# Edits to a minibinder against a Pirellulaceae protein

The target is a carboxypeptidase regulatory-like domain-containing protein from Pirellulaceae, and the sequence here may be just one domain of it. Its binding site spans several strands and their neighbouring loops, one of which carries a hydrophobic stretch followed by acidic residues.

Target sequence: MRINISSSITALMFSALLATVGCTGTSSEYGHVTGTVTINGSPVQDAVVTFAPAEGGRSATAVTQADGSYELNYTPGVKAAKLGSNTVRITTYIAPELDDNNRVVSPGTPERLPPEYSSGKEKTVEVEPGENTFDFVVEADKEKYPPPRQ

Starting binder, 67 residues: DTEIERKIRRYKRVFRDLAKHMGAEGDEELLEFADEFLEENPDIVEKMSNGEIKLNHVLVMLVYMHQ

All structures and outcomes below are computed predictions, and none has been measured. Each mutant is compared with the parent sequence, meaning the best design up to that point.

## Asn56 to Tyr

In binder helix 4, Asn56 hydrogen-bonds to the backbone of target Asp46 and rests against Val48 and Ile94. How does tyrosine fare here?

The mutant comes out behind in the prediction and is set aside. It cannot be placed reliably on the target, so its contacts are unknown, though the ring may be too bulky for this spot.

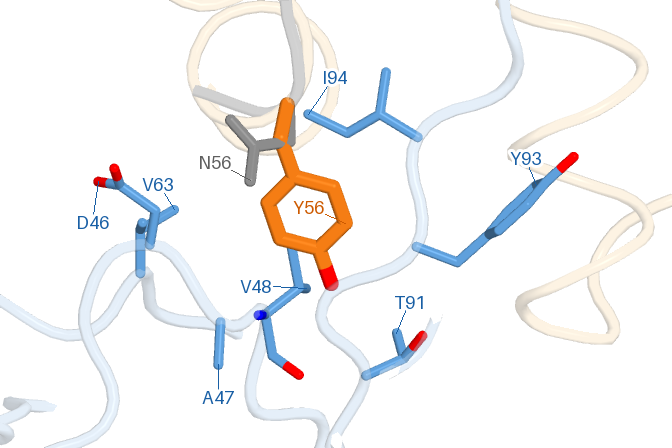
Asn56 to Tyr, overlaid on the parent's pose, with the old side chain gray, the new one orange and target residues, including Asp46, Val48 and Ile94, blue. Only one of the repeated predictions is pictured each time, with dashes for its possible hydrogen bonds; the description keeps to bonds found in a majority of the models.

## Tyr64 to Phe

Tyr64, also in binder helix 4, lies against target Asn73, Thr75 and Pro76 and hydrogen-bonds to the Gly77 backbone. What happens when phenylalanine removes its hydroxyl?

In the prediction this mutant falls behind, and tyrosine stays. No dependable bound structure emerges, but the result suggests that a polar group is useful here.

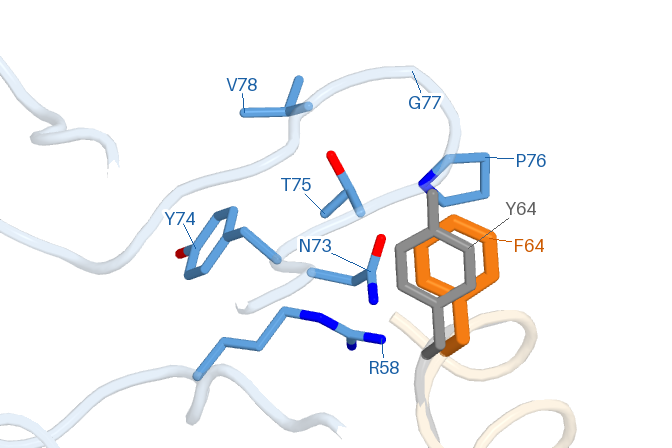
Tyr64 to Phe, overlaid on the parent's pose near target Asn73, Thr75, Pro76 and Gly77.

## Ala24 to Phe

Ala24 sits in a binder loop with no consistent target contact. What does a large aromatic side chain do there?

It puts the mutant far ahead in the prediction, and the edit is carried forward. Phe24 nestles against target Thr50, Ser59 and Thr61, while binder Asp17 gains contact with target Tyr93. The ring probably buries surface that alanine cannot reach.

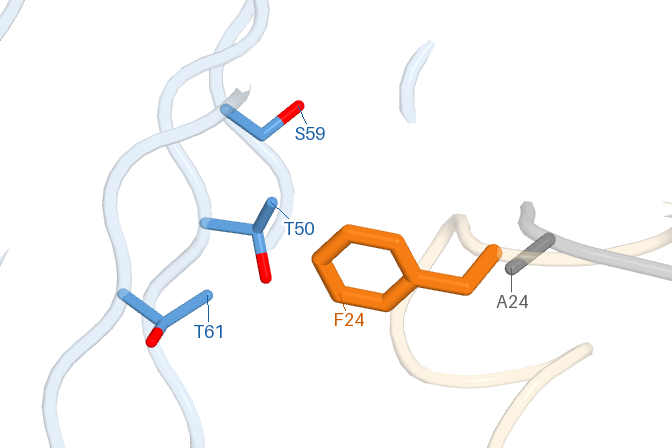
Ala24 to Phe, with target Thr50, Ser59 and Thr61.

## Asp17 to Gly

Asp17, in binder helix 1, now hydrogen-bonds to target Tyr93 and touches both that residue and Ala95. How does glycine compare?

It comes out far behind in the prediction, so Asp17 remains. Gly17 holds no lasting contact, although binder Leu55 picks up target Ile94. The lost contacts and glycine's tendency to loosen helices may both contribute.

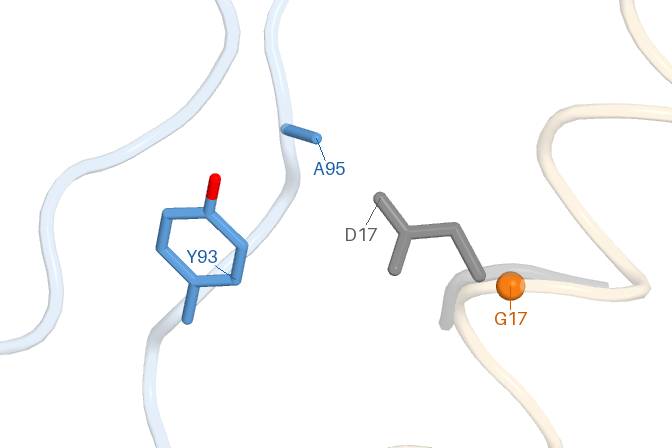
Asp17 to Gly, with target Tyr93 and Ala95.

## Arg13 to Ile

From binder helix 1, Arg13 hydrogen-bonds to the backbone of target Leu98. What follows from putting isoleucine there?

The prediction places the mutant behind, and the edit is dropped. Ile13 has no regular partner on the target, though binder Leu55 again meets target Ile94. A short, nonpolar side chain seems poorly suited to reaching this acidic loop.

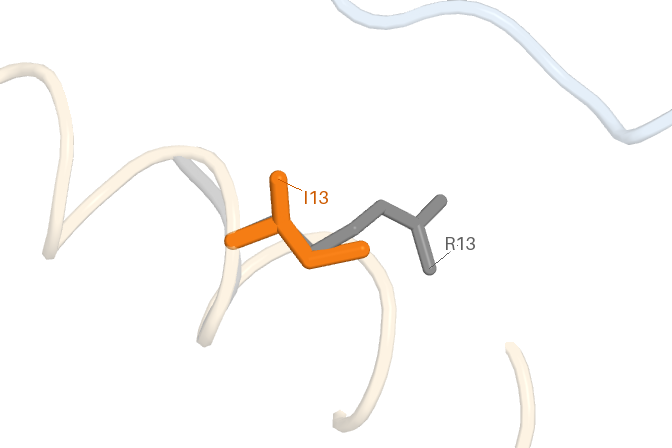
Arg13 to Ile, with the parent overlaid on the new pose and no target residue near enough to draw.

## Tyr64 to Glu

Binder Tyr64 still lies along the target loop from Asn73 to Gly77. How does a negatively charged glutamate do in its place?

The two come out about level in the prediction, and the parent sequence stands. Glu64 touches and hydrogen-bonds to target Asn73, and its backbone bonds to target Arg58, while binder Arg10 loses target Val105. The new polar contacts may offset the missing ring.

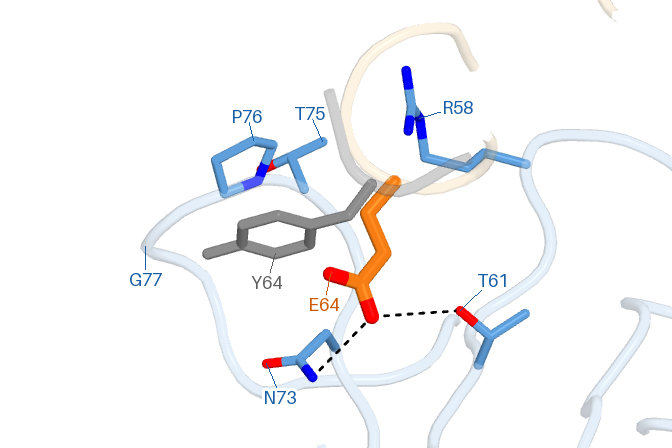
Tyr64 to Glu, with target Arg58, Asn73, Thr75 and Pro76.

## Arg10 to Phe

Arg10, in binder helix 1, leans on target Glu97 and Val105. What is the effect of trading it for phenylalanine?

This mutant lands far behind in the prediction and is not kept. Phe10 touches target Pro96 and Glu97, and binder Arg6 gains a salt bridge to target Asp100, but binder Asp17 loses target Tyr93 and Ala95. The ring may shift how helix 1 sits on the loop.

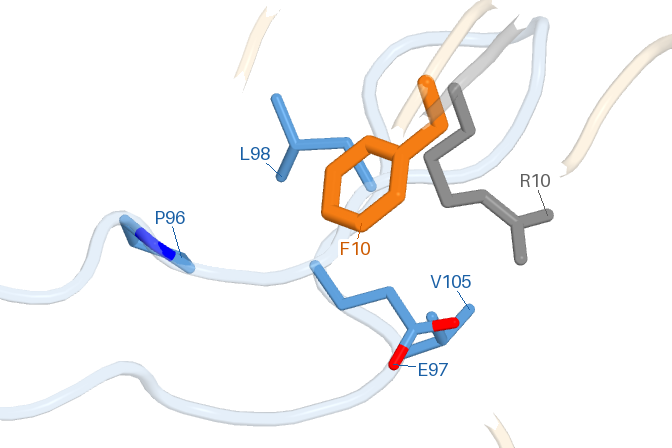
Arg10 to Phe, with target Pro96, Glu97, Leu98 and Val105.

## His57 to Asp

His57, in binder helix 4, hydrogen-bonds to target Asp46 and contacts target Val63. Where does aspartate leave the design?

It ends up far behind in the prediction, and histidine stays. Asp57 only grazes target Val63, the bond to Asp46 is gone, and binder Asp17 loses target Tyr93. Repulsion between the new carboxylate and target Asp46 is a likely cause.

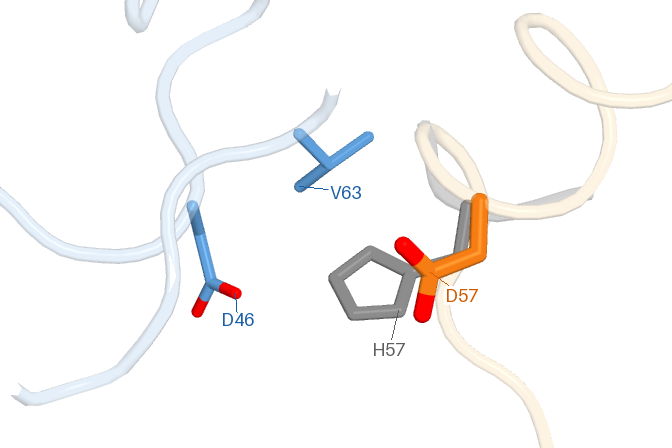
His57 to Asp, with target Asp46 and Val63.

## Gly23 to Asp

Gly23, in the binder loop beside Phe24, just brushes target Arg89. What comes of placing aspartate near that positive charge?

The mutant comes out far behind in the prediction, so glycine is retained. Its placement on the target is too uncertain to read contacts from. The loop may need glycine's small size or backbone freedom.

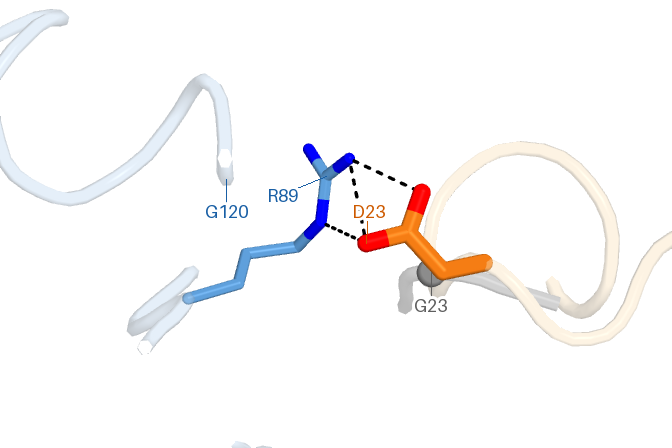
Gly23 to Asp, with target Arg89 and Gly120.

## Tyr64 to Gln

Binder Tyr64 covers target Asn73, Thr75 and Pro76 and bonds to the Gly77 backbone. How does glutamine's neutral amide compare?

Glutamine comes out ahead in the prediction and joins the parent sequence. It touches target Asn73 and Pro76, hydrogen-bonds to both the side chain and backbone of Thr61, and bonds through its own backbone to Arg58. Binder Leu55 also gains target Ile94. An amide both donates and accepts hydrogen bonds, which may explain its edge over glutamate and phenylalanine.

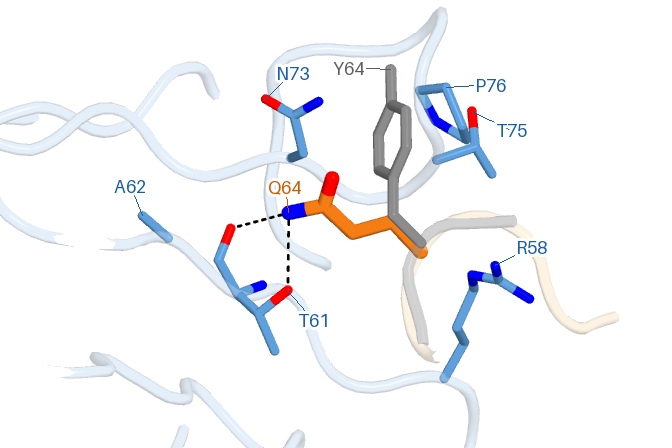
Tyr64 to Gln, with the parent overlaid on the new pose near target Arg58, Thr61, Asn73 and Pro76.

## Leu55 to Pro

Leu55 opens binder helix 4 and rests on target Ile94. What does a rigid proline do at this position?

The prediction puts this mutant ahead, and it becomes the parent sequence. Pro55 merely skims target Glu97. Binder Arg13 gains a bond to the target Asp99 backbone and binder Leu18 meets target Ala95, while binder Asn56 loses target Val48 and Ile94. Proline often suits the start of a helix, so the benefit may come indirectly, through the binder's shape.

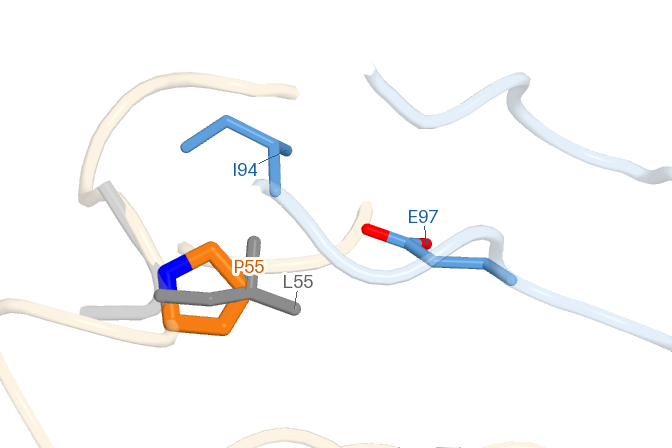
Leu55 to Pro, with target Ile94 and Glu97.

## His21 to Pro

Late in binder helix 1, His21 touches target Tyr93 and hydrogen-bonds through its backbone to target Arg89. How does proline fare here?

The prediction is about even, and His21 stays. Pro21 sits against target Thr91 and Tyr93, and binder Asn56 regains target Val48 and Ile94, but binder Asp17 loses Tyr93. The gains and losses appear to cancel.

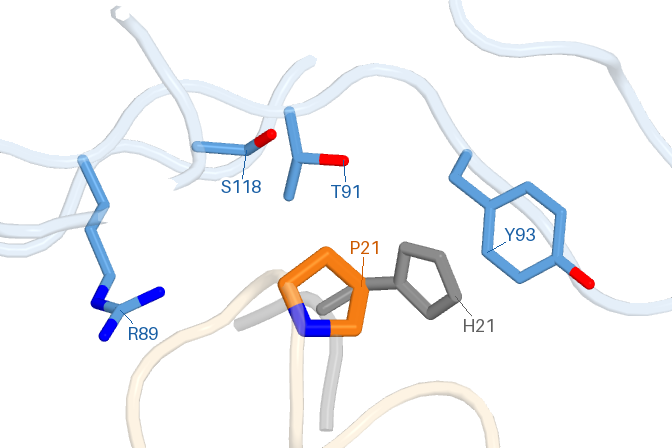
His21 to Pro, with target Arg89, Thr91 and Tyr93.

## Leu18 to Gln

Leu18, in binder helix 1, lies against target Tyr93 and Ala95. What changes with polar glutamine?

The mutant roughly ties in the prediction and is not carried forward. Gln18 still touches target Tyr93 and hydrogen-bonds to the backbones of Tyr93 and Ala95. Binder Arg10 gains a salt bridge to target Glu97, while binder Lys54 loses its bridge to target Asp46. The new bonds may only repay the cost of burying an amide.

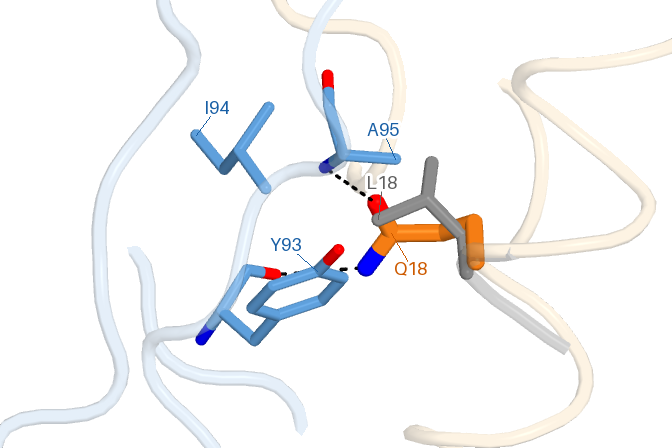
Leu18 to Gln, with target Tyr93, Ile94 and Ala95.

## Gly23 to Glu

Binder Gly23 has only a glancing contact with target Arg89. How does glutamate, one carbon longer than aspartate, perform?

It comes out behind in the prediction, leaving glycine in place. Glu23 forms a salt bridge with target Arg89 and touches Thr50 and Ala52. However, binder Met22 loses its backbone bond to target Thr50, and binder Arg13 loses its links to target Leu98 and Asp100. As with aspartate, an added side chain may distort the loop.

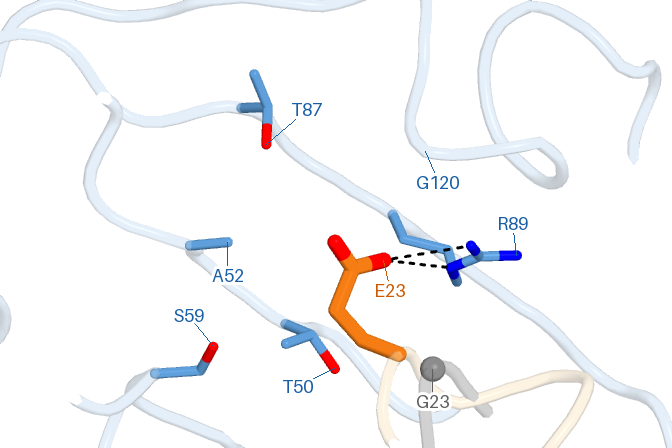
Gly23 to Glu, with target Thr50, Ala52 and Arg89.

## Lys54 to Thr

Lys54, in the binder loop before helix 4, forms a salt bridge with target Asp46. What happens with short, uncharged threonine?

The predicted standing hardly moves, and the parent sequence is kept. Thr54 makes no persistent contact, and binder Asn56 and His57 lose their bonds to target Asp46. Asn56 bonds to the target Tyr93 backbone instead, which may compensate.

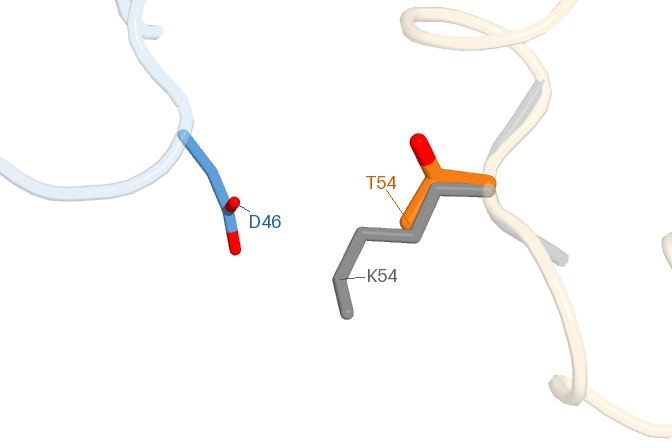
Lys54 to Thr, with target Asp46.

## Glu28 to Ile

Glu28, in binder helix 2, has no settled contact with the target. What does hydrophobic isoleucine bring?

The mutant comes out level in the prediction, and Glu28 remains. Ile28 does not engage the target either, probably because this position lies outside the interface.

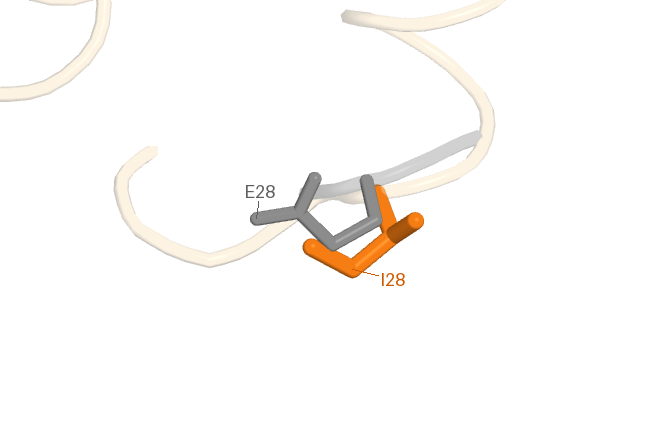
Glu28 to Ile, with no target residue near enough to draw.

## Arg10 to Asn

Binder Arg10 still contacts target Glu97 and Val105. How does a small, neutral asparagine compare?

It finishes neither ahead nor behind in the prediction, so arginine stays. Asn10 touches target Glu97 and Leu98 and bonds to the Leu98 backbone. Binder Arg13 trades its links to target Leu98, Asp99 and Asp100 for a bond to the Pro96 backbone. Taken with the phenylalanine result, this suggests that polarity matters more than positive charge here.

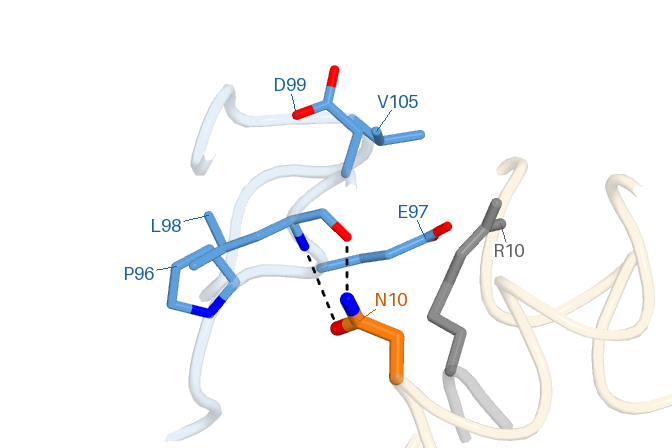
Arg10 to Asn, with target Glu97, Leu98 and Val105.

## The design with Ala24 to Phe, Leu55 to Pro and Tyr64 to Gln

The best design of the series carries these three edits. It comes out far ahead of the start in the prediction, and its interface is modelled with confidence.

Final sequence: DTEIERKIRRYKRVFRDLAKHMGFEGDEELLEFADEFLEENPDIVEKMSNGEIKPNHVLVMLVQMHQ

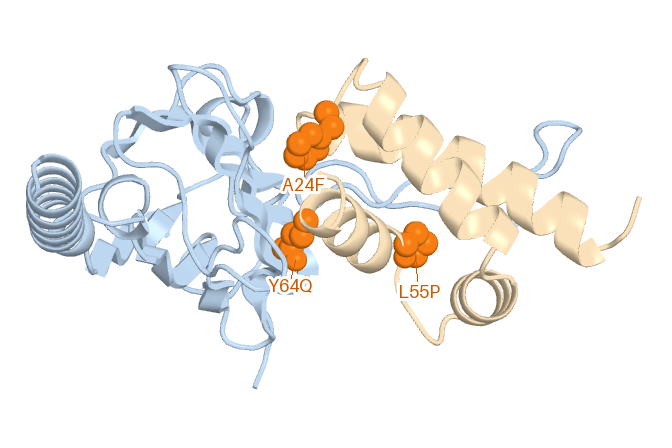
The whole final complex, with the target pale blue, the binder pale orange and the side chains that differ from the start as orange spheres.

## What this target wants from a binder

The predictions favor an aromatic ring at binder position 24, covering target Thr50, Ser59 and Thr61. At binder position 64 they favor a side chain that can hydrogen-bond, with glutamine the best of those tried, linking target Thr61 and Asn73. In the same helix they prefer proline at 55, asparagine over tyrosine at 56, and histidine at 57, facing target Asp46.

Binder helix 1 follows the target loop from Tyr93 to Asp100. Here the predictions favor aspartate at 17 against target Tyr93, a long basic side chain at 13 and a polar one at 10. Binder positions 18, 21, 28 and 54 each tolerate the one replacement tried.

The choices to avoid, as modelled, are an acid in place of binder Gly23, aspartate at 57, glycine at 17, tyrosine at 56, and the nonpolar replacements tried at 10, 13 and 64. A new salt bridge or hydrogen bond does not by itself improve predicted binding, so each must be weighed against the contacts it displaces.